# Reading an antibody interface, one variant at a time

The starting design is an antibody Fv that sits across a helical stretch and a nearby loop of a bacterial YCII-related domain-containing protein.

Target sequence: MTTLFAIHALDRDGALPVRLAHYDAHKAFLSDTSAHGVRIVMSGPLMSDDGEAMIGSLFLVEAPDRSHVEAFNRADPFHAAGIWRAVTITRFLRRQG

Starting design: VH: EVQLVQSGAEVKKPGASVKVSCKASGYTFTYYGIHWVRQAPGQGLEWIGGIITFHGRAFYRRKFQGRVTMTADTSTSTVYMELSSLRSEDTAVYYCARSPIYFSFFRYWGQGTLVTVSS VL: DVQVTQSPSSLSASVGDRVTITCRSSESISSGGWEIYVSWYLHKPGKAPQLLIYENSNRASGVPDRFSGSGSGTDFTLTISSLQPEDFATYYCQQSDDKSSTFGQGTKVEIK

Numbering runs sequentially along each chain. On the helical stretch, heavy-chain Y31, F54 and Y102 and light-chain W34 cover target L16, P17, L20 and Y23. Salt bridges join heavy-chain R57 to target D24, and light-chain D98 to target K27. At the loop, heavy-chain R98 and R107 pair with target E52, while heavy-chain P100 and F105 and light-chain Y54 rest alongside.

All structures here are predictions, and every change in binding is computed from them rather than measured. Each variant is compared with the template, the best design so far.

## The rim and the target loop

The first variant combines heavy-chain H55N with light-chain E55A. The histidine has no lasting target contact, and the glutamate only grazes target G51. The modelled interface improves, and this becomes the template.

Neither new residue holds the target, but others shift: heavy-chain F103 meets target M54, light-chain D98 hydrogen-bonds to target Y23, and heavy-chain F105 loses its loop contacts. Removing a negative charge near the acidic loop may help, though neither replacement is tested alone.

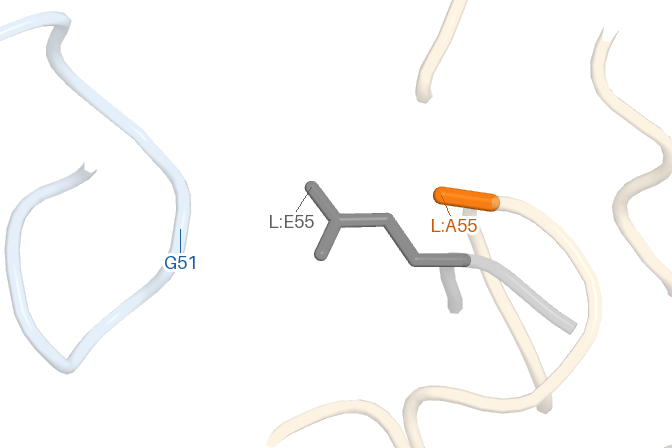
Light-chain E55A beside target G51, with the old side chain gray, the new one orange and target residues blue. In every panel, a dashed line is a polar contact in that particular model; the text follows the consensus of the predictions, so the two can differ.

Heavy-chain F105H and light-chain G32D change two residues with no steady target contact in this template. The pair is expected to hurt. The histidine hydrogen-bonds to target G51 and E52, and the aspartate forms a salt bridge with target K27, but these gains may not repay the cost of stripping water from polar groups.

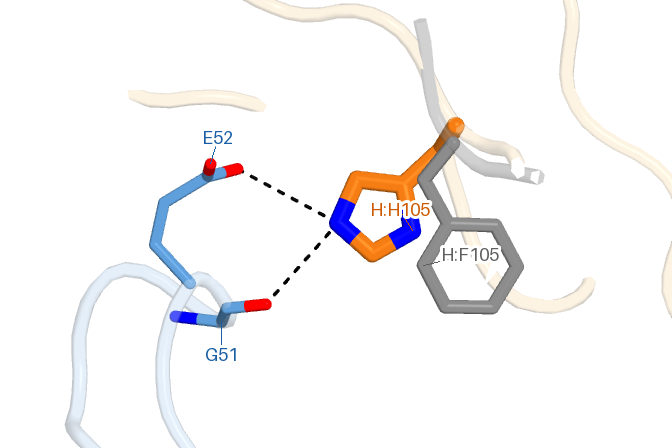
Heavy-chain F105H with target G51 and E52.

Heavy-chain F105H returns with heavy-chain F106L, whose original side chain also stays off the target. The modelled interface deteriorates. The histidine makes the same bonds, while the leucine finds no partner. Perhaps the phenylalanines support the shape of their own loop.

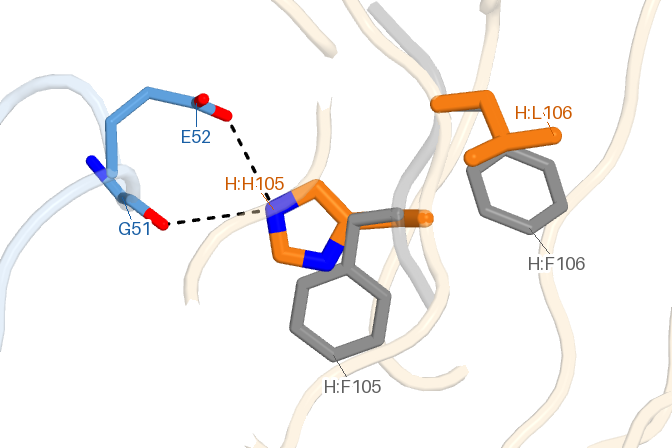
Heavy-chain F105H and F106L near target G51 and E52.

## CDR-H3 and its neighbors

Heavy-chain I101W enlarges a residue resting on target L20, while light-chain K99H replaces a lysine paired with target D24. This is predicted to destabilize the complex greatly. The tryptophan adds contacts with target Y23 and M54, but the salt bridge disappears and heavy-chain F103 loses target M54. Crowding and lost charge pairing may both contribute.

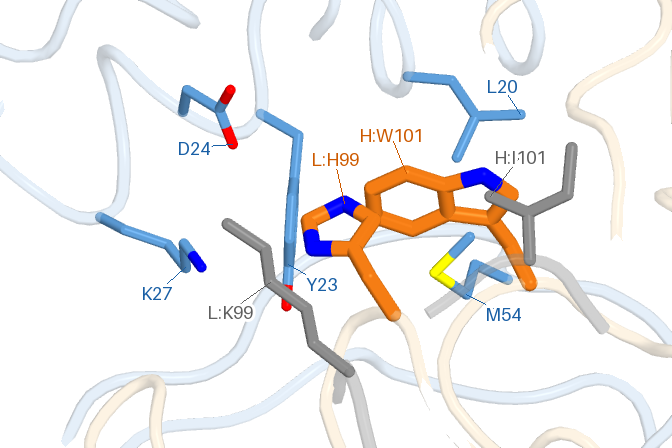
Heavy-chain I101W and light-chain K99H among target L20, Y23, D24, K27 and M54.

Heavy-chain I101V instead trims the residue on target L20. It comes with light-chain D98G, at the aspartate gripping target Y23 and K27. The modelled interface deteriorates sharply. Valine still reaches target L20, whereas glycine keeps none of the aspartate's contacts, making it the likelier cause.

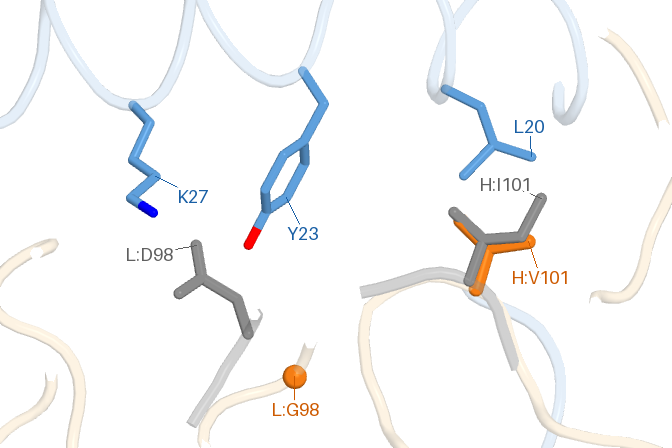
Heavy-chain I101V and light-chain D98G with target L20, Y23 and K27.

In the heavy chain, P100 lies against target E52, and Y102 against target L20 and Y23. Replacing both, as P100N and Y102I, is expected to hurt badly. The asparagine bonds to the target loop's backbone, and the isoleucine trades target L20 for M54. Proline's rigidity and tyrosine's broad ring may matter more than these new contacts.

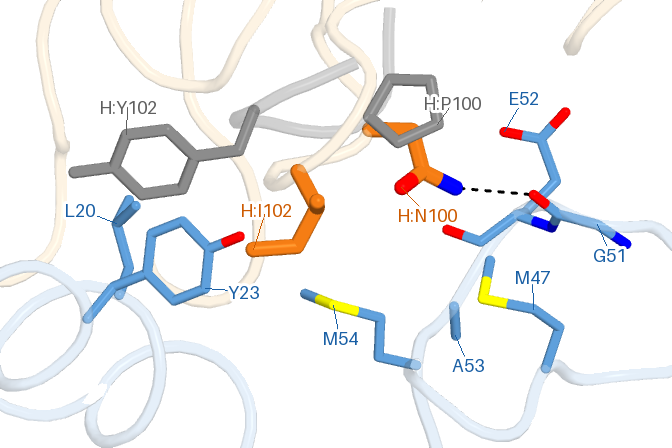
Heavy-chain P100N and Y102I amid target L20, Y23, G51, E52 and M54.

Heavy-chain P100Q revisits the proline on target E52, joined by light-chain W34F at a ring covering target Y23 and K27. The modelled interface deteriorates severely. Glutamine adds a bond to the backbone of target E52, but the smaller ring loses target Y23. Again, a hydrogen bond seems a poor exchange for rigidity and aromatic coverage.

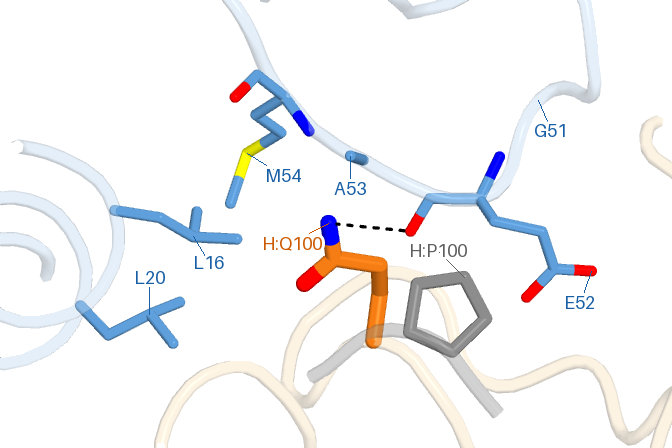
Heavy-chain P100Q with target residues including G51, E52 and M54.

Heavy-chain R57E reverses the charge paired with target D24, and heavy-chain I101Y changes the side chain on target L20. Together they are predicted to destabilize the complex. Tyrosine keeps that contact, but the salt bridge goes, and heavy-chain Y102 shifts from target Y23 toward M47 and M54. The added bulk may displace its neighbor.

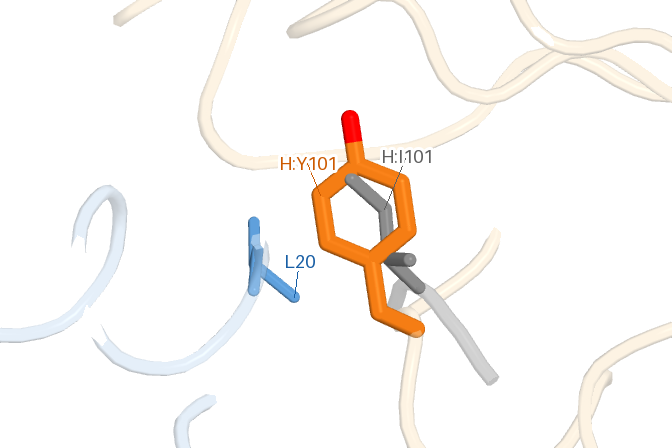
Heavy-chain I101Y beside target L20.

Next, heavy-chain I101W, at the target L20 contact, accompanies heavy-chain R107H, at the arginine holding target E52 and the backbone of D50. This variant is expected to hurt considerably. The tryptophan leaves target L20 for M54, which heavy-chain F103 again loses. Histidine manages only a hydrogen bond to target E52, probably being too short and too weakly charged to replace arginine.

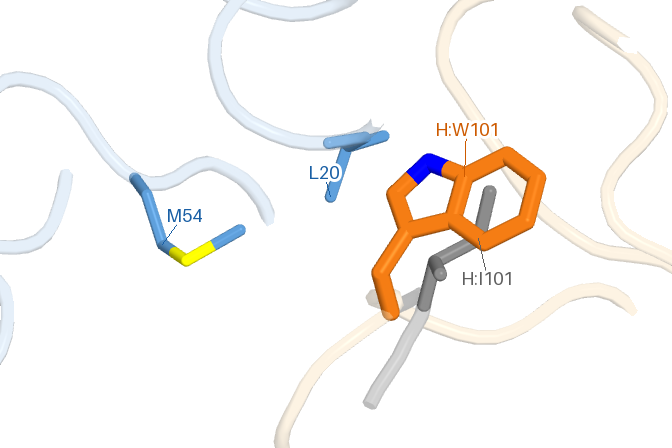
Heavy-chain I101W with target L20 and M54.

Heavy-chain F54I changes a ring lying on target L20 and A21, while heavy-chain R107P removes the same loop-binding arginine. The modelled interface deteriorates. Isoleucine settles on target P17 and proline merely brushes target E52, so lost packing and lost charge pairing are both plausible causes.

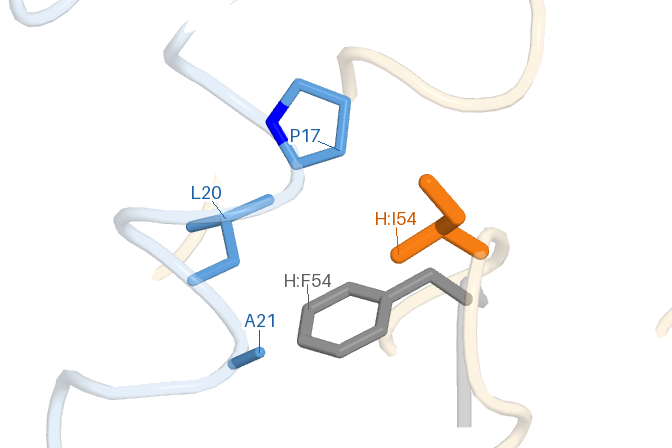
Heavy-chain F54I near target P17, L20 and A21.

## CDR-H1 and CDR-H2

Heavy-chain Y32F removes the hydroxyl from a ring against target E52, and heavy-chain A58P alters a position with no steady target contact. The pair is predicted to stabilize the complex and is carried into the template.

Phenylalanine keeps the contact, proline makes none, and heavy-chain Y102 gains a hydrogen bond to the backbone of target L20. Proline might stiffen CDR-H2, but the contacts do not reveal which replacement matters.

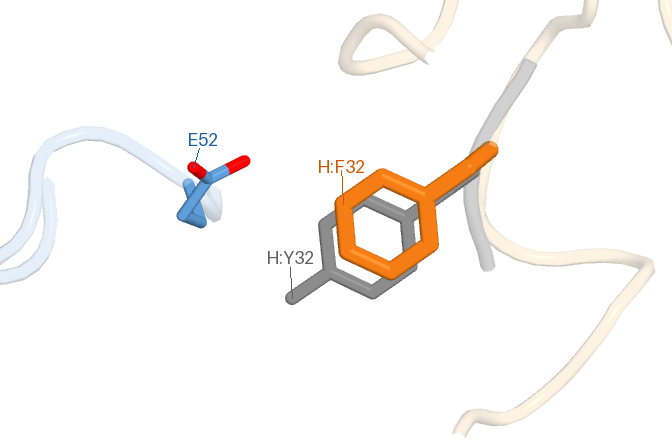
Heavy-chain Y32F beside target E52.

## The light chain along the helix

In this template, light-chain K99 sits near the like-charged target K27, and light-chain G32 has no target partner. With light-chain G32D and K99Y, the modelled interface deteriorates. The aspartate pairs with target K27 and the tyrosine hydrogen-bonds to target D24, but light-chain W34 loses target Y23, which may outweigh both gains.

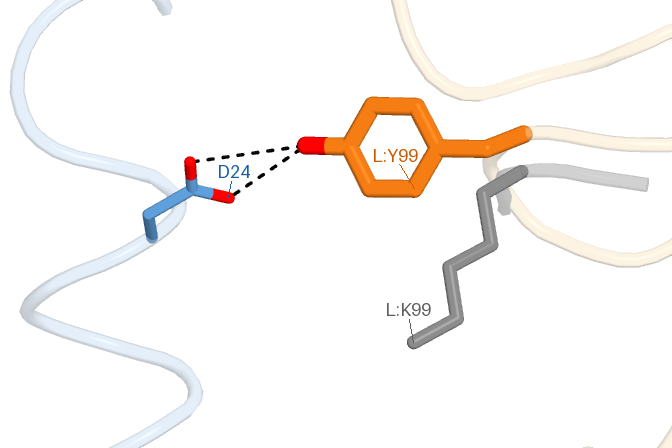
Light-chain K99Y beside target D24.

Light-chain K99Y, at the lysine near target K27, now joins heavy-chain F105H, at a ring lacking steady target contact. The combination is expected to hurt substantially. Both new residues repeat their earlier hydrogen bonds, while light-chain W34 slides from target Y23 to L30. The costs of two unfavorable replacements may be adding up.

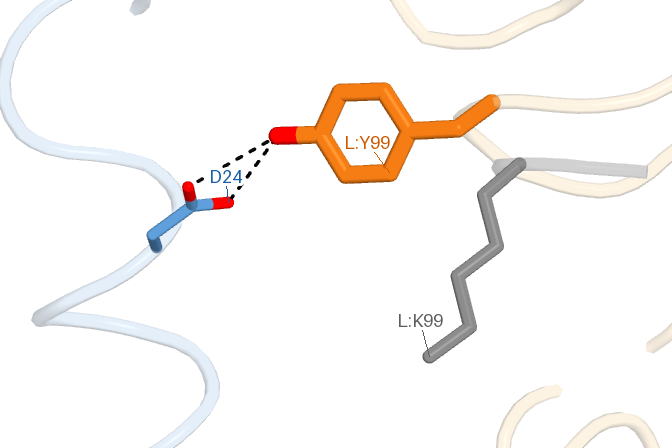
Light-chain K99Y and target D24.

Another variant pairs light-chain K99Y with heavy-chain I101A, shortening the side chain on target L20. It is predicted to destabilize the complex strongly. The tyrosine still bonds to target D24, and light-chain W34 again leaves target Y23. Alanine touches target L20 but presumably buries less of it.

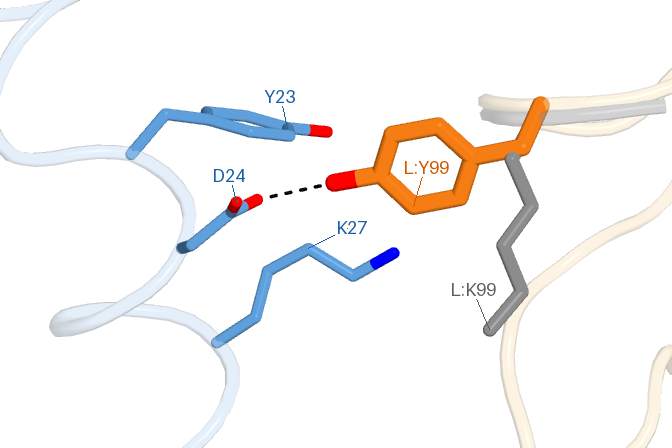
Light-chain K99Y with target Y23, D24 and K27.

## Across the center and out to the edge

Heavy-chain I101A and F105H combine that shortening at target L20 with a change to the noncontacting phenylalanine. The modelled interface deteriorates markedly. Histidine bonds to target E52, but alanine only skims target L20 and M54, and both heavy-chain Y102 and light-chain D98 lose hydrogen bonds. The hold on the helix appears to loosen.

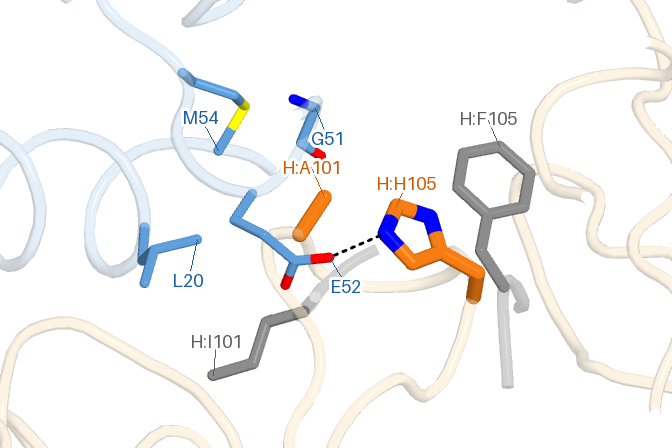
Heavy-chain I101A and F105H among target L20, G51, E52 and M54.

Heavy-chain R98K and light-chain D98G alter the salt-bridge partners of target E52 and K27, respectively. They are expected to hurt a great deal. Lysine preserves its bridge, while glycine gives up both target K27 and Y23. Suspicion again falls on the missing aspartate, although no variant isolates it.

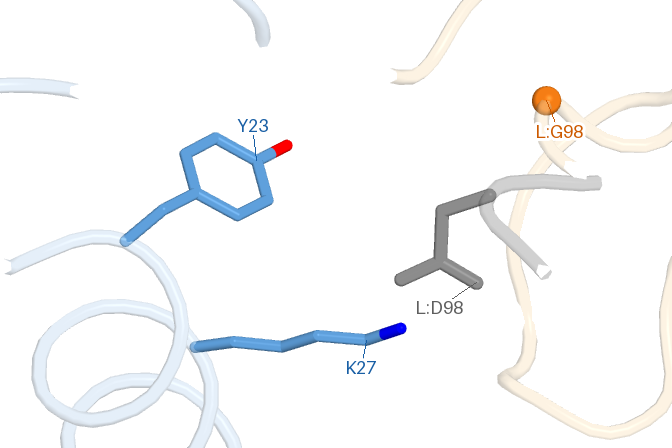
Light-chain D98G with target Y23 and K27.

Heavy-chain Y31G and Y102V replace the rings covering target L16 and P17, and target L20 and Y23. The modelled interface deteriorates steeply. Glycine scarcely reaches target L16, valine moves to target M54, and heavy-chain F103 loses target M47 and M54. Small side chains probably leave too much hydrophobic surface uncovered.

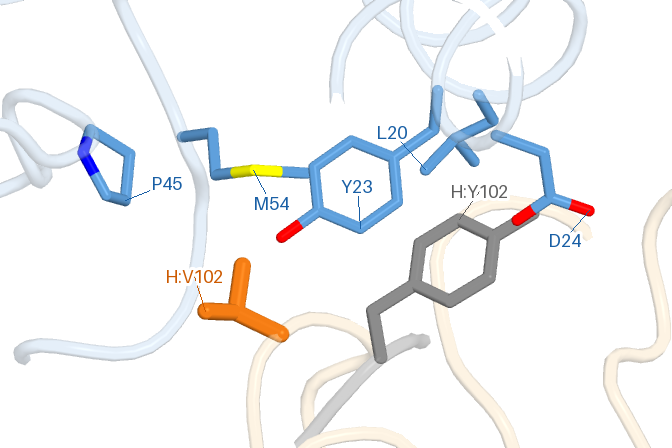
Heavy-chain Y102V amid target L20, Y23, D24, P45 and M54.

Light-chain Y37L and N56D change two residues with no lasting target contact. The modelled interface is essentially unchanged, and the template stays. Neither new residue engages the target, which likely explains the indifference.

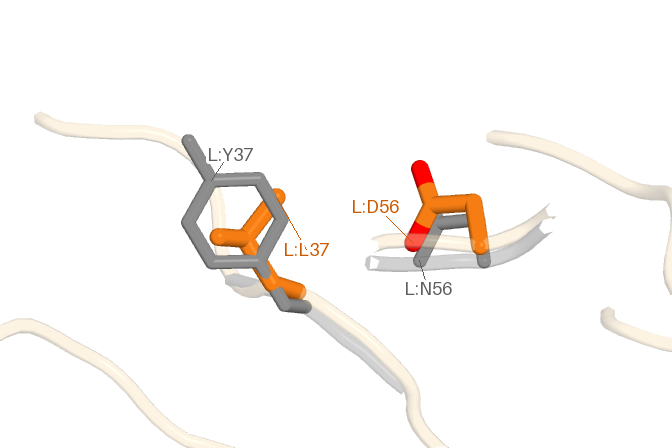
Light-chain Y37L and N56D, with no target residue close enough to draw.

## The whole interface

The best design carries heavy-chain Y32F, H55N and A58P plus light-chain E55A. Its predicted interface is confidently placed and far better than the starting one, although only heavy-chain F32 among these four steadily touches the target.

Final design: VH: EVQLVQSGAEVKKPGASVKVSCKASGYTFTYFGIHWVRQAPGQGLEWIGGIITFNGRPFYRRKFQGRVTMTADTSTSTVYMELSSLRSEDTAVYYCARSPIYFSFFRYWGQGTLVTVSS VL: DVQVTQSPSSLSASVGDRVTITCRSSESISSGGWEIYVSWYLHKPGKAPQLLIYANSNRASGVPDRFSGSGSGTDFTLTISSLQPEDFATYYCQQSDDKSSTFGQGTKVEIK

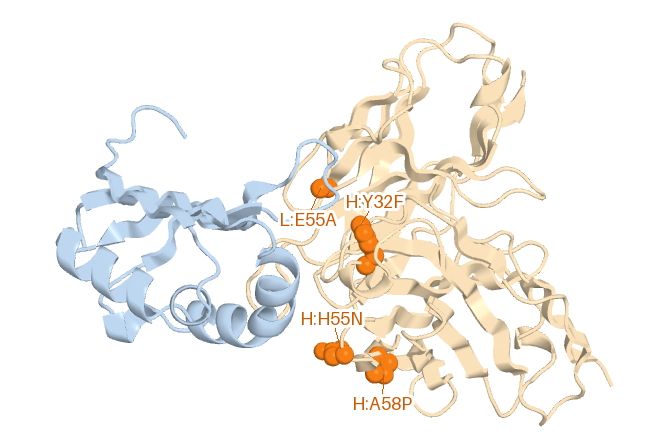
The final complex, with the target pale blue, the binder pale orange and side chains that differ from the start as orange spheres.

The predictions favor aromatic coverage of the target's helical stretch by heavy-chain Y31, F54 and Y102 and light-chain W34, with heavy-chain F103 on target M47 and M54. Against target L20 they favor the medium-sized heavy-chain I101, since every variant with a larger or smaller residue there fares worse.

Around this core, they favor complementary charges: heavy-chain R57 for target D24, light-chain D98 for target K27, and heavy-chain R98 and R107 for target E52, with heavy-chain F32 and P100 packed beside it.

Because replacements come in pairs, individual blame remains an inference. Still, the predictions argue against shrinking the contacting rings, breaking those salt bridges, or adding hydrogen bonds through heavy-chain F105H, light-chain K99Y or polar replacements of heavy-chain P100. The computed gains come from modest changes that leave the core side chains in place.